# Fitting an antibody Fv to an RCK C-terminal domain-containing protein

The surface this antibody Fv covers on its target, an RCK C-terminal domain-containing protein, includes a short helix, the loop leading into it, and neighboring strands and loops. All structures and outcomes here are computed predictions, with no experimental check.

Target sequence: MRVPAPADGLGWSRLLTWLGCAGRPKGAHGLVEVATPGGPAVAAPGDWIVLSAGGDYHVAVVPQPSGRAS

Starting Fv: VH: QVQLKESGPGLVAPSQSLSITCTVSGFSLSDYSINWVRQPPEKGLEWLGMIEEDGDTLYNSALKSRLSITKDNSKSQVFLKMNSLQTDDTARYYCAMGSSEDGGSYWGQGTLVTVSA VL: NIMMTQSPSSLAVSAGEKVTMSCKSSQSVFFELMNVNFLAWYQQKPGQSPKLLIYWASTRLSGVPDRFTGSGSGTDFTLTINSVQTEDLAVYYCHQNLEGVTFGGGTKLEIK

Predicted structure:
Amino acid sequence: MRVPAPADGLGWSRLLTWLGCAGRPKGAHGLVEVATPGGPAVAAPGDWIVLSAGGDYHVAVVPQPSGRAS
Amino acid sequence: QVQLKESGPGLVAPSQSLSITCTVSGFSLSDYSINWVRQPPEKGLEWLGMIEEDGDTLYNSALKSRLSITKDNSKSQVFLKMNSLQTDDTARYYCAMGSSEDGGSYWGQGTLVTVSA
Amino acid sequence: NIMMTQSPSSLAVSAGEKVTMSCKSSQSVFFELMNVNFLAWYQQKPGQSPKLLIYWASTRLSGVPDRFTGSGSGTDFTLTINSVQTEDLAVYYCHQNLEGVTFGGGTKLEIK
């Protein structure tokens, strides 16, 4: 599931319902902390959170192309 | 460059169905949801519904019985169908990606649909 | 369904004056899990599509002038324009997206 834009209330409700206890919003920047096998990981808007067949969550960070060197 | 463009019939007779196509570019429909919003002439905005990245839909409860939103990710197109049109369905119809991760909001220019006998 | 009520429906001011407009929701738009209000303000200039100005009640979108200030919590919200410019001629809509999506009826701002 993709982390929604900060302003997307329906998207955040859907994501946090899907994550349940595994997800915890982090402050006013639209970040979410996700419980993973390697410990807590932070996902930002545009990142993907993947649920494996074993029931574990993982964060796939998407590189940011805008305004920054690639 | 994110762009959305609506294409509709212009004029529709009462009791007929409306079909509008939203063609998007600069992003994938598998990554973003799309909203439909209408605006009658010189009146306010009314949300119609949305289609999510995975194809799930949510509709305005007052209009739900008349609405269908579908998409084709491979064609970058989202489709709005509305049944049983009446003259008070005359409006400019928009498709929109509400906000992106960089804080932008992206709307099409809208397409005018007139329901007249 | 969450209903959104805006007031006034219209107002006219001179350039440089301060403008305040109200948005009230029938139910709280506060999302406890994130500690934010899913309340946004849109600007629609004549002949244009709506543009997002403010989200989370008070957070300005990048590029929005600082004369636009959003405030309020729960069910009562305010948009303030501290020194109105001629280019601010528009209809302003509040919007909730906590449960479905609902727009307010709009406040039309005219410049004398």
């Amino acid at each position: 599931m993709r982390v929604p834009a900060p302003a997307d209330g329906l998207g955040w409700s859907r994501l946090l319902t899907w994550l349940g206890c595994a997800g915890r919003p982090k402050g006013a920047h639209g970040l979410v902390e996700v419980a993973t096998p390697g410990g807590p990981a932070v996902a930002a808007p545009g990142d993907w959170i993947v649920l494996s067949a074993g029931g574990d969550y993982h964060v796939a960070v998407v590189p940011q192309p805008s305004g920054r060197a690639s | 460059q994110v762009q959305l463009k609506e294409s509709g019939p212009g004029l529709v007779a009462p009791s007929q169905s409306l079909s509008i196509t939203c063609t998007v570019s600069g992003f994938s429909l598998s990554d973003y949801s799309i909203n439909w919003v209408r605006q009658p002439p010189e009146k306010g905005l009314e949300w119609l519904g949305m289609i999510e990245e995975d194809g799930d839909t949510l509709y305005n409860s007052a209009l739900k019985s008349r609405l269908s939103i579908t998409k084709d990710n491979s064609k970058s197109q989202v489709f709005l169908k509305m049944n049983s049109l009446q003259t008070d369905d005359t409006a400019r119809y928009y498709c929109a990606m509400g906000s992106s991760e960089d804080g932008g909001s992206y709307w099409g220019q809208g397409t005018l649909v007139t329901v007249s006998a | 369904n969450i209903m959104m009520t805006q007031s006034p429906s219209s107002l006219a001011v001179s350039a440089g004056e301060k403008v305040t407009m109200s948005c009230k929701s029938s139910q709280s738009v506060f999302f406890e899990l994130m500690n934010v209000n899913f309340l946004a303000w849109y600007q629609q200039k004549p002949g244009q599509s709506p543009k997002l100005l403010i989200y989370w009640a008070s957070t300005r979108l990048s590029g929005v002038p600082d004369r636009f200030t959003g405030s309020g919590s729960g069910t009562d919200f305010t948009l303030t324009i501290n020194s109105v410019q001629t280019e601010d001629l528009a209809v302003y809509y509040c919007h909730q997206n906590l449960e479905g999506v609902t727009f307010g009826g709009g406040t039309k701002l005219e410049i004398k």

Residues are numbered sequentially along each chain. Each mutant is built on and compared with the baseline, the best design so far. Its mutations carry forward only if it becomes the new baseline.

## The Pro6 to Gly9 stretch of the target and its surroundings

What happens on changing light-chain Phe38 to Ala?

Result: Predicted binding is greatly reduced. The CDR-L1 ring rests against target Ala7, Asp8, Gly9 and Trp12, where loop meets helix. Alanine probably leaves that space unfilled, and the mutant cannot be placed reliably.

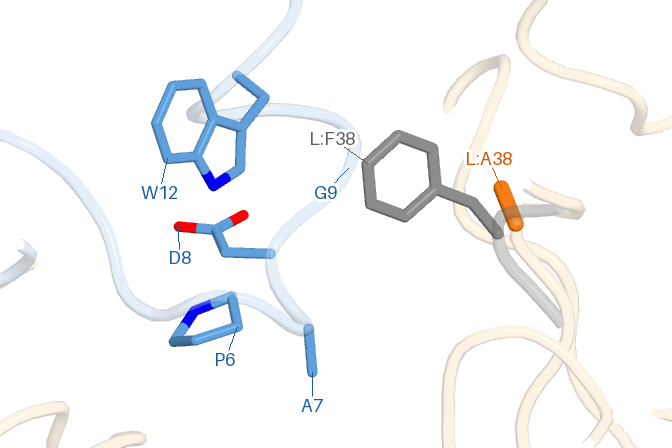
Light-chain Phe38 to Ala is overlaid on the baseline pose, with the old side chain gray, the new one orange, and target Pro6 to Gly9 and Trp12 blue. Each close-up shows one of several predicted models, with close polar atoms joined by dashes; a bond that most other predictions lack is treated as absent in the text.

What about heavy-chain Tyr32 to Ala, Asp54 to Tyr and Leu58 to Arg, with light-chain Asn97 to Gln?

Result: Predicted binding is essentially unchanged. The pose shifts and salt bridges to target Arg2 and Arg14 are lost, while heavy-chain Tyr54 meets target Trp48, perhaps compensating. Light-chain Gln97, still an amide, keeps hydrogen bonding to the target backbone.

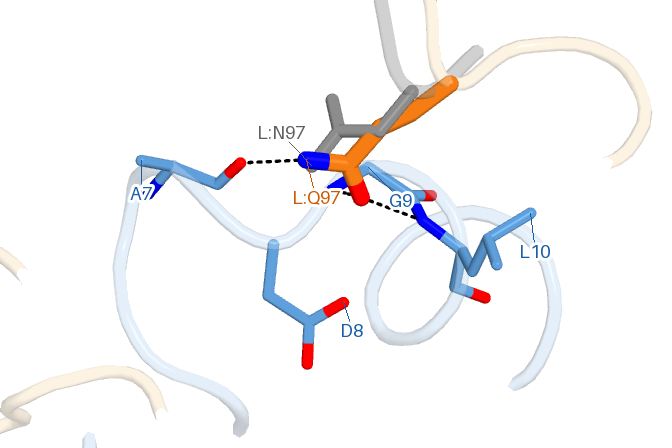
Light-chain Asn97 to Gln is shown beside target Ala7 to Leu10.

How does light-chain Tyr55 to Gly fare?

Result: Computed binding drops sharply. This framework tyrosine lies against target Pro6 and Ala7. Aromatic rings pair well with proline, and glycine offers no such surface, which may be why no dependable pose emerges.

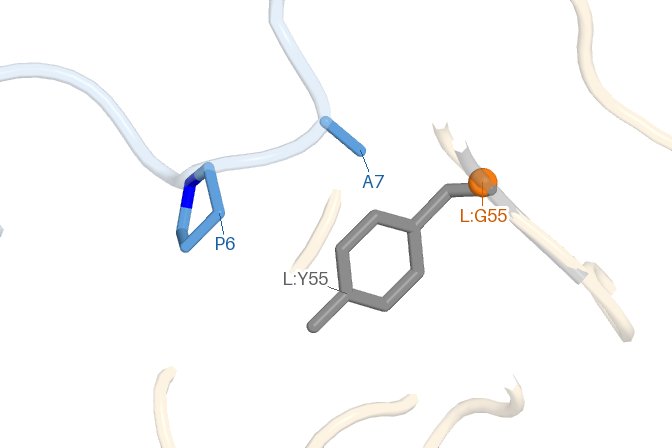
Light-chain Tyr55 to Gly is overlaid on the baseline pose near target Pro6 and Ala7.

What follows from heavy-chain Ser30 to Ala, Tyr32 to Arg, Glu52 to Pro and Ser99 to Gly?

Result: Computed binding stays about level. Heavy-chain Arg32 brings a like charge near target Arg2, and heavy-chain Pro52 touches target Arg14 without the former salt bridge. Both look costly, so the contacts do not explain the tolerance.

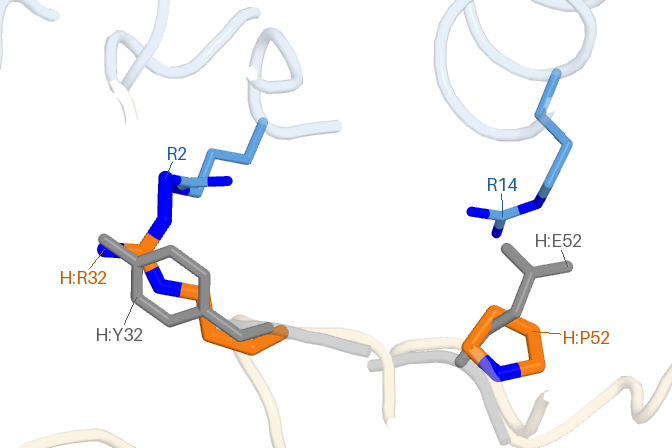
Heavy-chain Tyr32 to Arg and Glu52 to Pro appear with target Arg2 and Arg14.

What does light-chain Phe38 to Pro do?

Result: The calculation strongly disfavors it, and the binding pose becomes uncertain. Proline's small ring probably cannot cover the target's loop-to-helix junction as phenylalanine does.

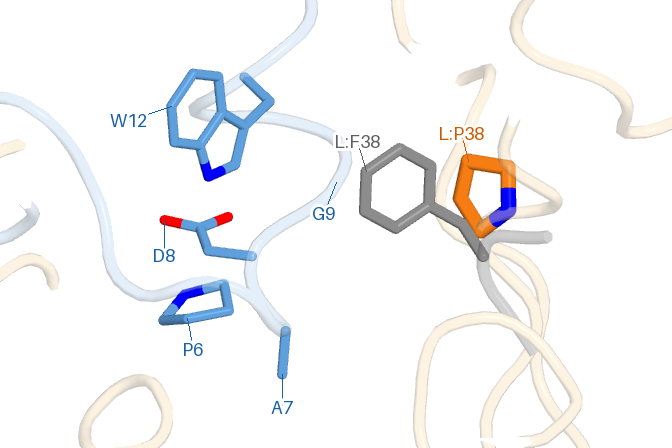
Light-chain Phe38 to Pro is shown with target Pro6 to Gly9 and Trp12.

What comes of heavy-chain Gly98 to His, Ser100 to Ala and Gly103 to Asn?

Result: Predicted binding is improved, and this mutant becomes the baseline. These CDR-H3 positions previously had little or no target contact. Now His98 meets target Asp8, Ala100 meets target Pro45, and Asn103 touches target Pro6 and hydrogen bonds to the backbone of target Ala7. Filling space along the loop plausibly helps, though no mutation can be credited alone.

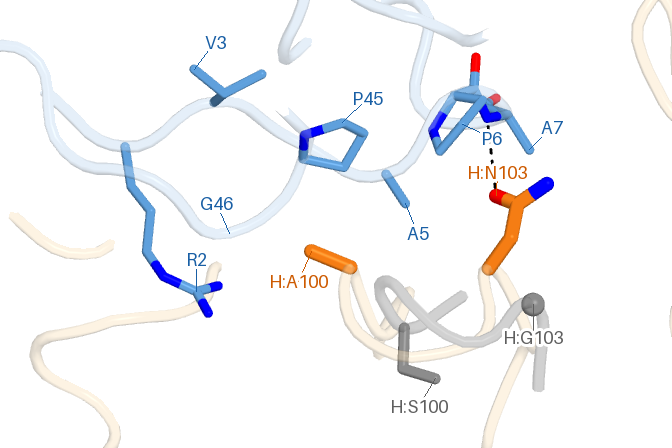
Heavy-chain Ser100 to Ala and Gly103 to Asn appear near target Ala5, Pro6, Ala7 and Pro45.

How about heavy-chain Asp31 to Glu and Ala100 to Gly, with light-chain Leu33 to Ile and Phe38 to Val?

Result: Computed binding falls steeply, leaving no trustworthy pose. Removing the light-chain ring from target Gly9 and Trp12 is a likely cause, given the earlier mutants there, but the other mutations may contribute.

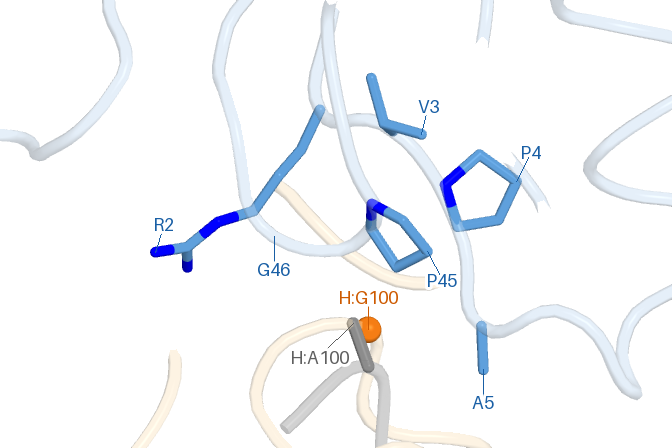
Heavy-chain Ala100 to Gly is shown near target Arg2 to Ala5 and Pro45.

What is the effect of light-chain Tyr55 to Glu?

Result: Predicted binding is much reduced, with no settled pose. The baseline tyrosine touches target Ala7, a nonpolar neighbor that probably suits a carboxylate poorly.

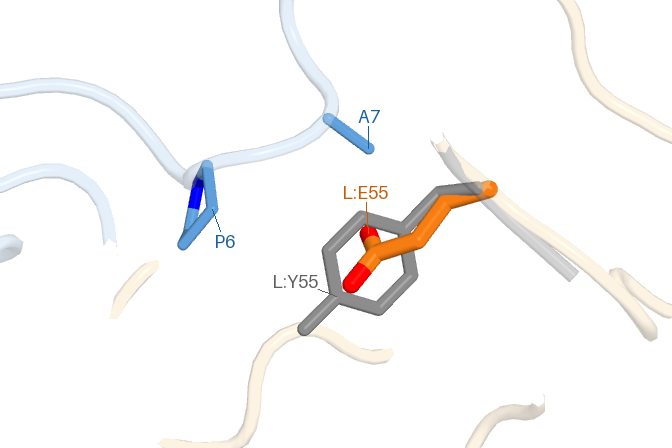
Light-chain Tyr55 to Glu appears beside target Pro6 and Ala7.

What about heavy-chain Asp31 to Gly, Ser99 to Phe and Asn103 to Asp, with light-chain Asn97 to Thr?

Result: The calculation shows no clear preference. Both asparagines' hydrogen bonds to the target backbone disappear, though heavy-chain Asp103 still touches target Pro6 and light-chain Thr97 meets target Gly9. New CDR-H3 contacts with target Pro4 and Ala7 may offset the loss.

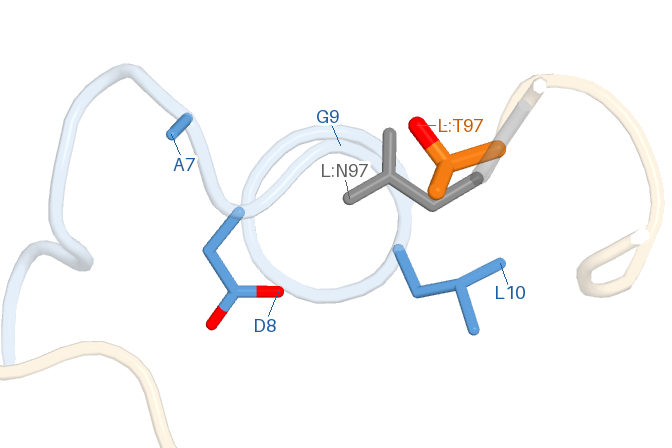
Light-chain Asn97 to Thr is shown with target Ala7 to Leu10.

How does light-chain Tyr55 to Arg compare?

Result: It is heavily disfavored, and the Fv cannot be positioned with confidence. Neither charge substitutes for tyrosine against target Ala7, suggesting that the site prefers a broad, uncharged surface.

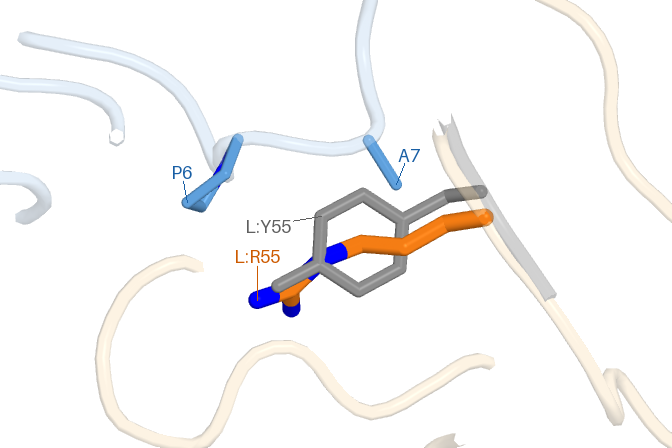
Light-chain Tyr55 to Arg appears near target Pro6 and Ala7.

## The target helix and its flanks

What happens with heavy-chain Asp31 to Gln and Leu58 to Asn, plus light-chain Gly100 to Ser?

Result: Predicted binding holds about steady. Heavy-chain Gln31 gains a backbone hydrogen bond to target Arg2 but leaves target Trp48. Heavy-chain Asn58 loses its hold on target Leu10, which light-chain position 100 still only grazes. The gain and losses may cancel.

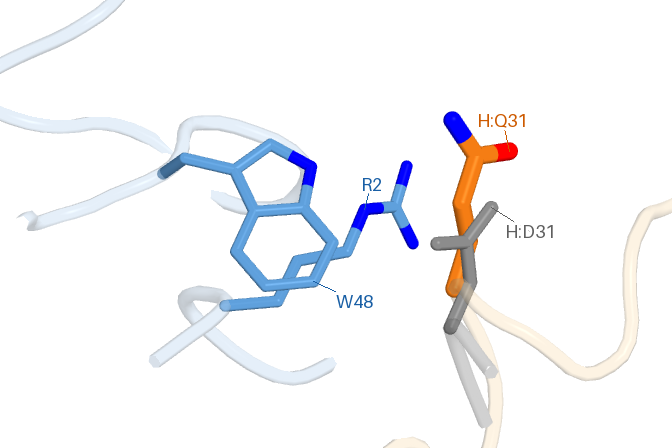
Heavy-chain Asp31 to Gln is shown with target Arg2 and Trp48.

What does heavy-chain Glu52 to Trp do?

Result: Computed binding goes up, making this the new baseline. The CDR-H2 glutamate formed a salt bridge with target Arg14, whereas tryptophan lies across target Leu10, Gly11 and Arg14. Glycine leaves room on a helix face for a broad ring, and this coverage apparently outweighs the lost charge pair, perhaps because heavy-chain Glu53 and Asp54 still engage the arginine.

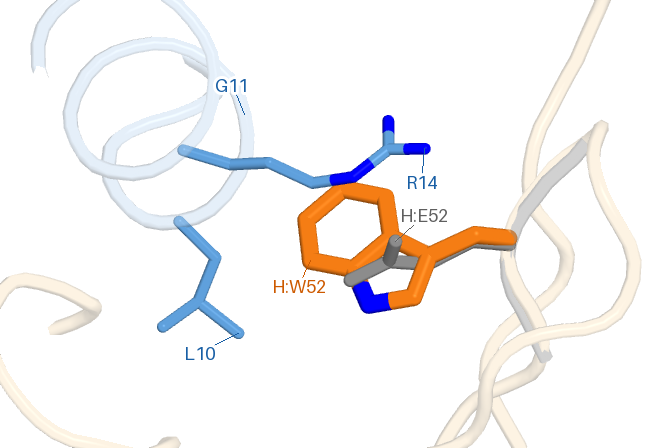
Heavy-chain Glu52 to Trp appears with target Leu10, Gly11 and Arg14.

How do heavy-chain Asp31 to Ser, Leu58 to Met and His98 to Arg fare with light-chain Asn97 to Arg?

Result: Predicted binding is reduced. Light-chain Arg97 gains a salt bridge with target Asp8 but gives up hydrogen bonds to the backbone of target Ala7 and Gly9. Heavy-chain position 98 shifts from target Asp8 to Ala5 and Ala7, and heavy-chain Trp52 loses target Gly11. The long arginines may disturb the fit around the loop.

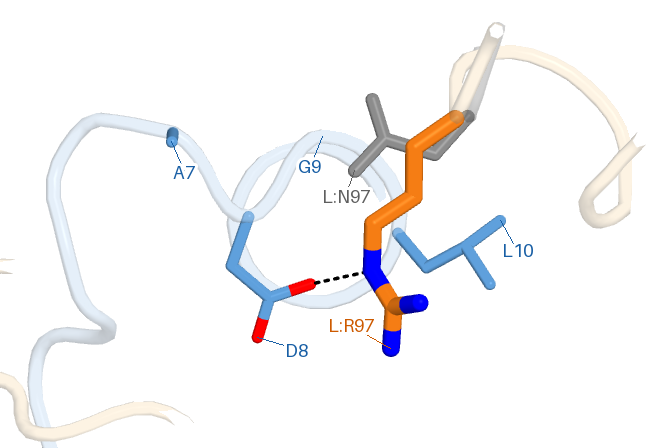
Light-chain Asn97 to Arg is shown beside target Ala7 to Leu10.

## Target Arg2 and the light-chain side of the interface

What follows from heavy-chain Trp52 to Asn, Ala100 to Ser and Glu101 to Asp, with light-chain Leu33 to Phe?

Result: Computed binding goes down. Heavy-chain Asn52 keeps target Arg14 but uncovers Leu10 and Gly11, a plausible cost. Target Arg2 gains a hydrogen bond from heavy-chain Ser100 and loses its salt bridge to heavy-chain position 101. Light-chain Phe33 only brushes target Leu16, where leucine sat closely.

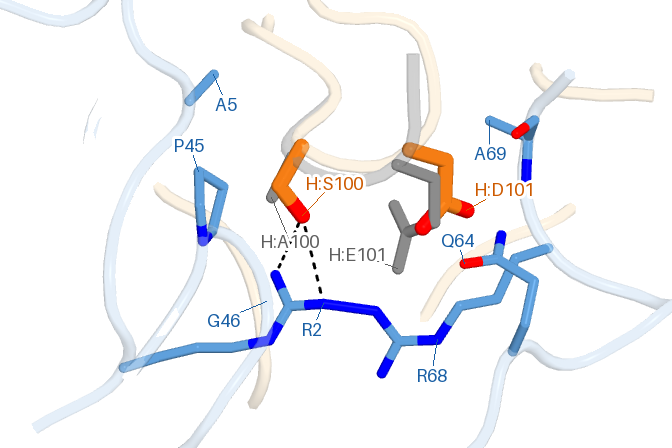
Heavy-chain Ala100 to Ser and Glu101 to Asp appear near target Arg2, Ala5, Pro45 and Gly46.

What about heavy-chain Tyr32 to Phe, with light-chain Phe38 to Ala and Leu98 to Phe?

Result: The calculation disfavors this mutant. Heavy-chain Phe32 loses the hydrogen bond to target Arg2, and light-chain position 98 still only skims target Leu10. Light-chain Ala38 no longer reaches target Gly9 or Trp12, probably a cost again, although this time a pose survives.

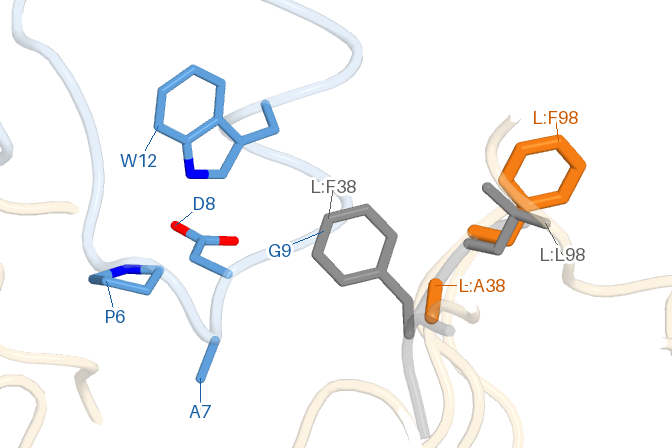
Light-chain Phe38 to Ala and Leu98 to Phe are shown with target Pro6 to Gly9 and Trp12.

What comes of heavy-chain Ser30 to Thr, Tyr32 to Glu and Glu101 to Asp, with light-chain Leu33 to Lys?

Result: The calculation favors this mutant, which becomes the baseline. Heavy-chain Glu32 replaces a hydrogen bond to target Arg2 with a salt bridge, and here heavy-chain Asp101 keeps its bridge too. Light-chain Lys33 stays against target Leu16, while heavy-chain Thr30 remains marginal. Better charge pairing is a reasonable explanation, but no mutation is isolated.

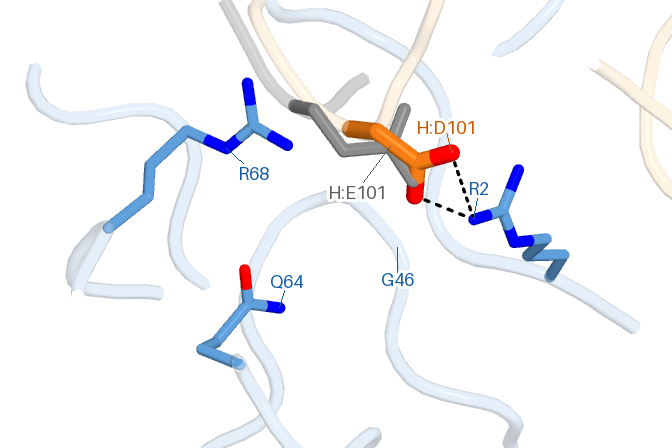
Heavy-chain Glu101 to Asp appears with target Arg2, Gly46, Gln64 and Arg68.

How do heavy-chain Thr30 to Ser and Asp31 to Glu fare with light-chain Lys33 to Phe?

Result: Predicted binding is reduced. The heavy-chain replacements keep similar contacts, but light-chain Phe33 only grazes target Leu16 and Pro25, and light-chain Asn97 no longer rests on target Gly9. A looser fit along the helix may be responsible, despite contacts gained elsewhere.

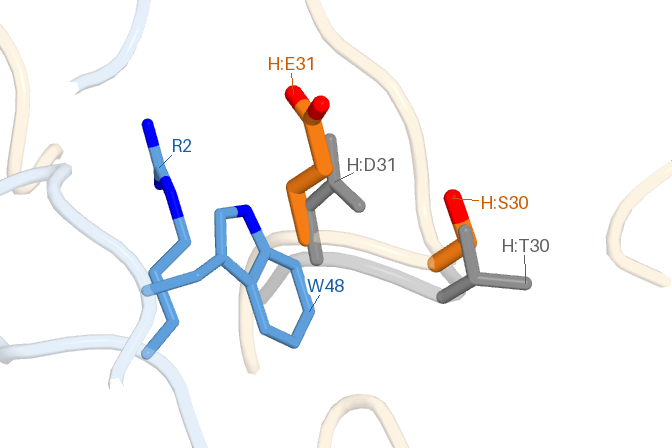
Heavy-chain Asp31 to Glu and Thr30 to Ser are shown near target Arg2 and Trp48.

## The whole interface

The best design carries heavy-chain Ser30 to Thr, Tyr32 to Glu, Glu52 to Trp, Gly98 to His, Ser100 to Ala, Glu101 to Asp and Gly103 to Asn, plus light-chain Leu33 to Lys. Its predicted binding is greatly improved over the start, and its interface is modelled with confidence.

Final Fv: VH: QVQLKESGPGLVAPSQSLSITCTVSGFSLTDESINWVRQPPEKGLEWLGMIWEDGDTLYNSALKSRLSITKDNSKSQVFLKMNSLQTDDTARYYCAMHSADDNGSYWGQGTLVTVSA VL: NIMMTQSPSSLAVSAGEKVTMSCKSSQSVFFEKMNVNFLAWYQQKPGQSPKLLIYWASTRLSGVPDRFTGSGSGTDFTLTINSVQTEDLAVYYCHQNLEGVTFGGGTKLEIK

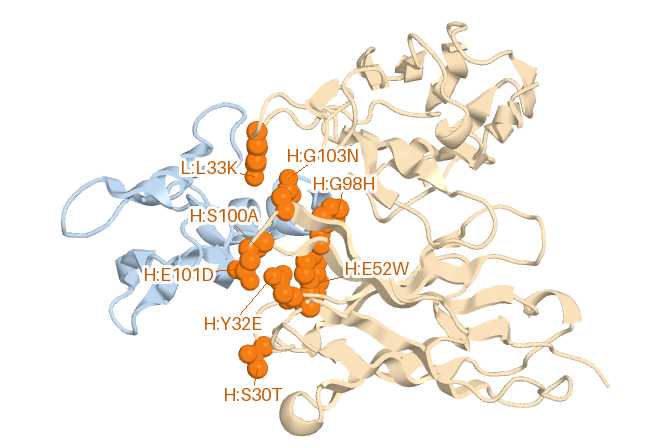
The final complex shows the target in pale blue and the binder in pale orange, with side chains that differ from the start as orange spheres.

The predictions favor aromatic side chains against the target's loop and helix: light-chain Tyr55 on Pro6 and Ala7, light-chain Phe38 by Gly9, and heavy-chain Trp52 across Leu10, Gly11 and Arg14. Single mutations support each of these.

With less certainty, because the mutations come in groups, they favor acids at heavy-chain positions 32 and 101 around target Arg2, and heavy-chain His98 and Asn103 in place of glycines along the target loop. Light-chain position 97 accepts neutral polar residues, and light-chain position 33 seems to suit leucine or lysine better than phenylalanine.

Above all, the predictions argue against shrinking light-chain Phe38 or making light-chain Tyr55 small or charged. They also disfavor a combination placing arginines at heavy-chain position 98 and light-chain position 97, where added salt bridges do not make up for an apparently poorer fit.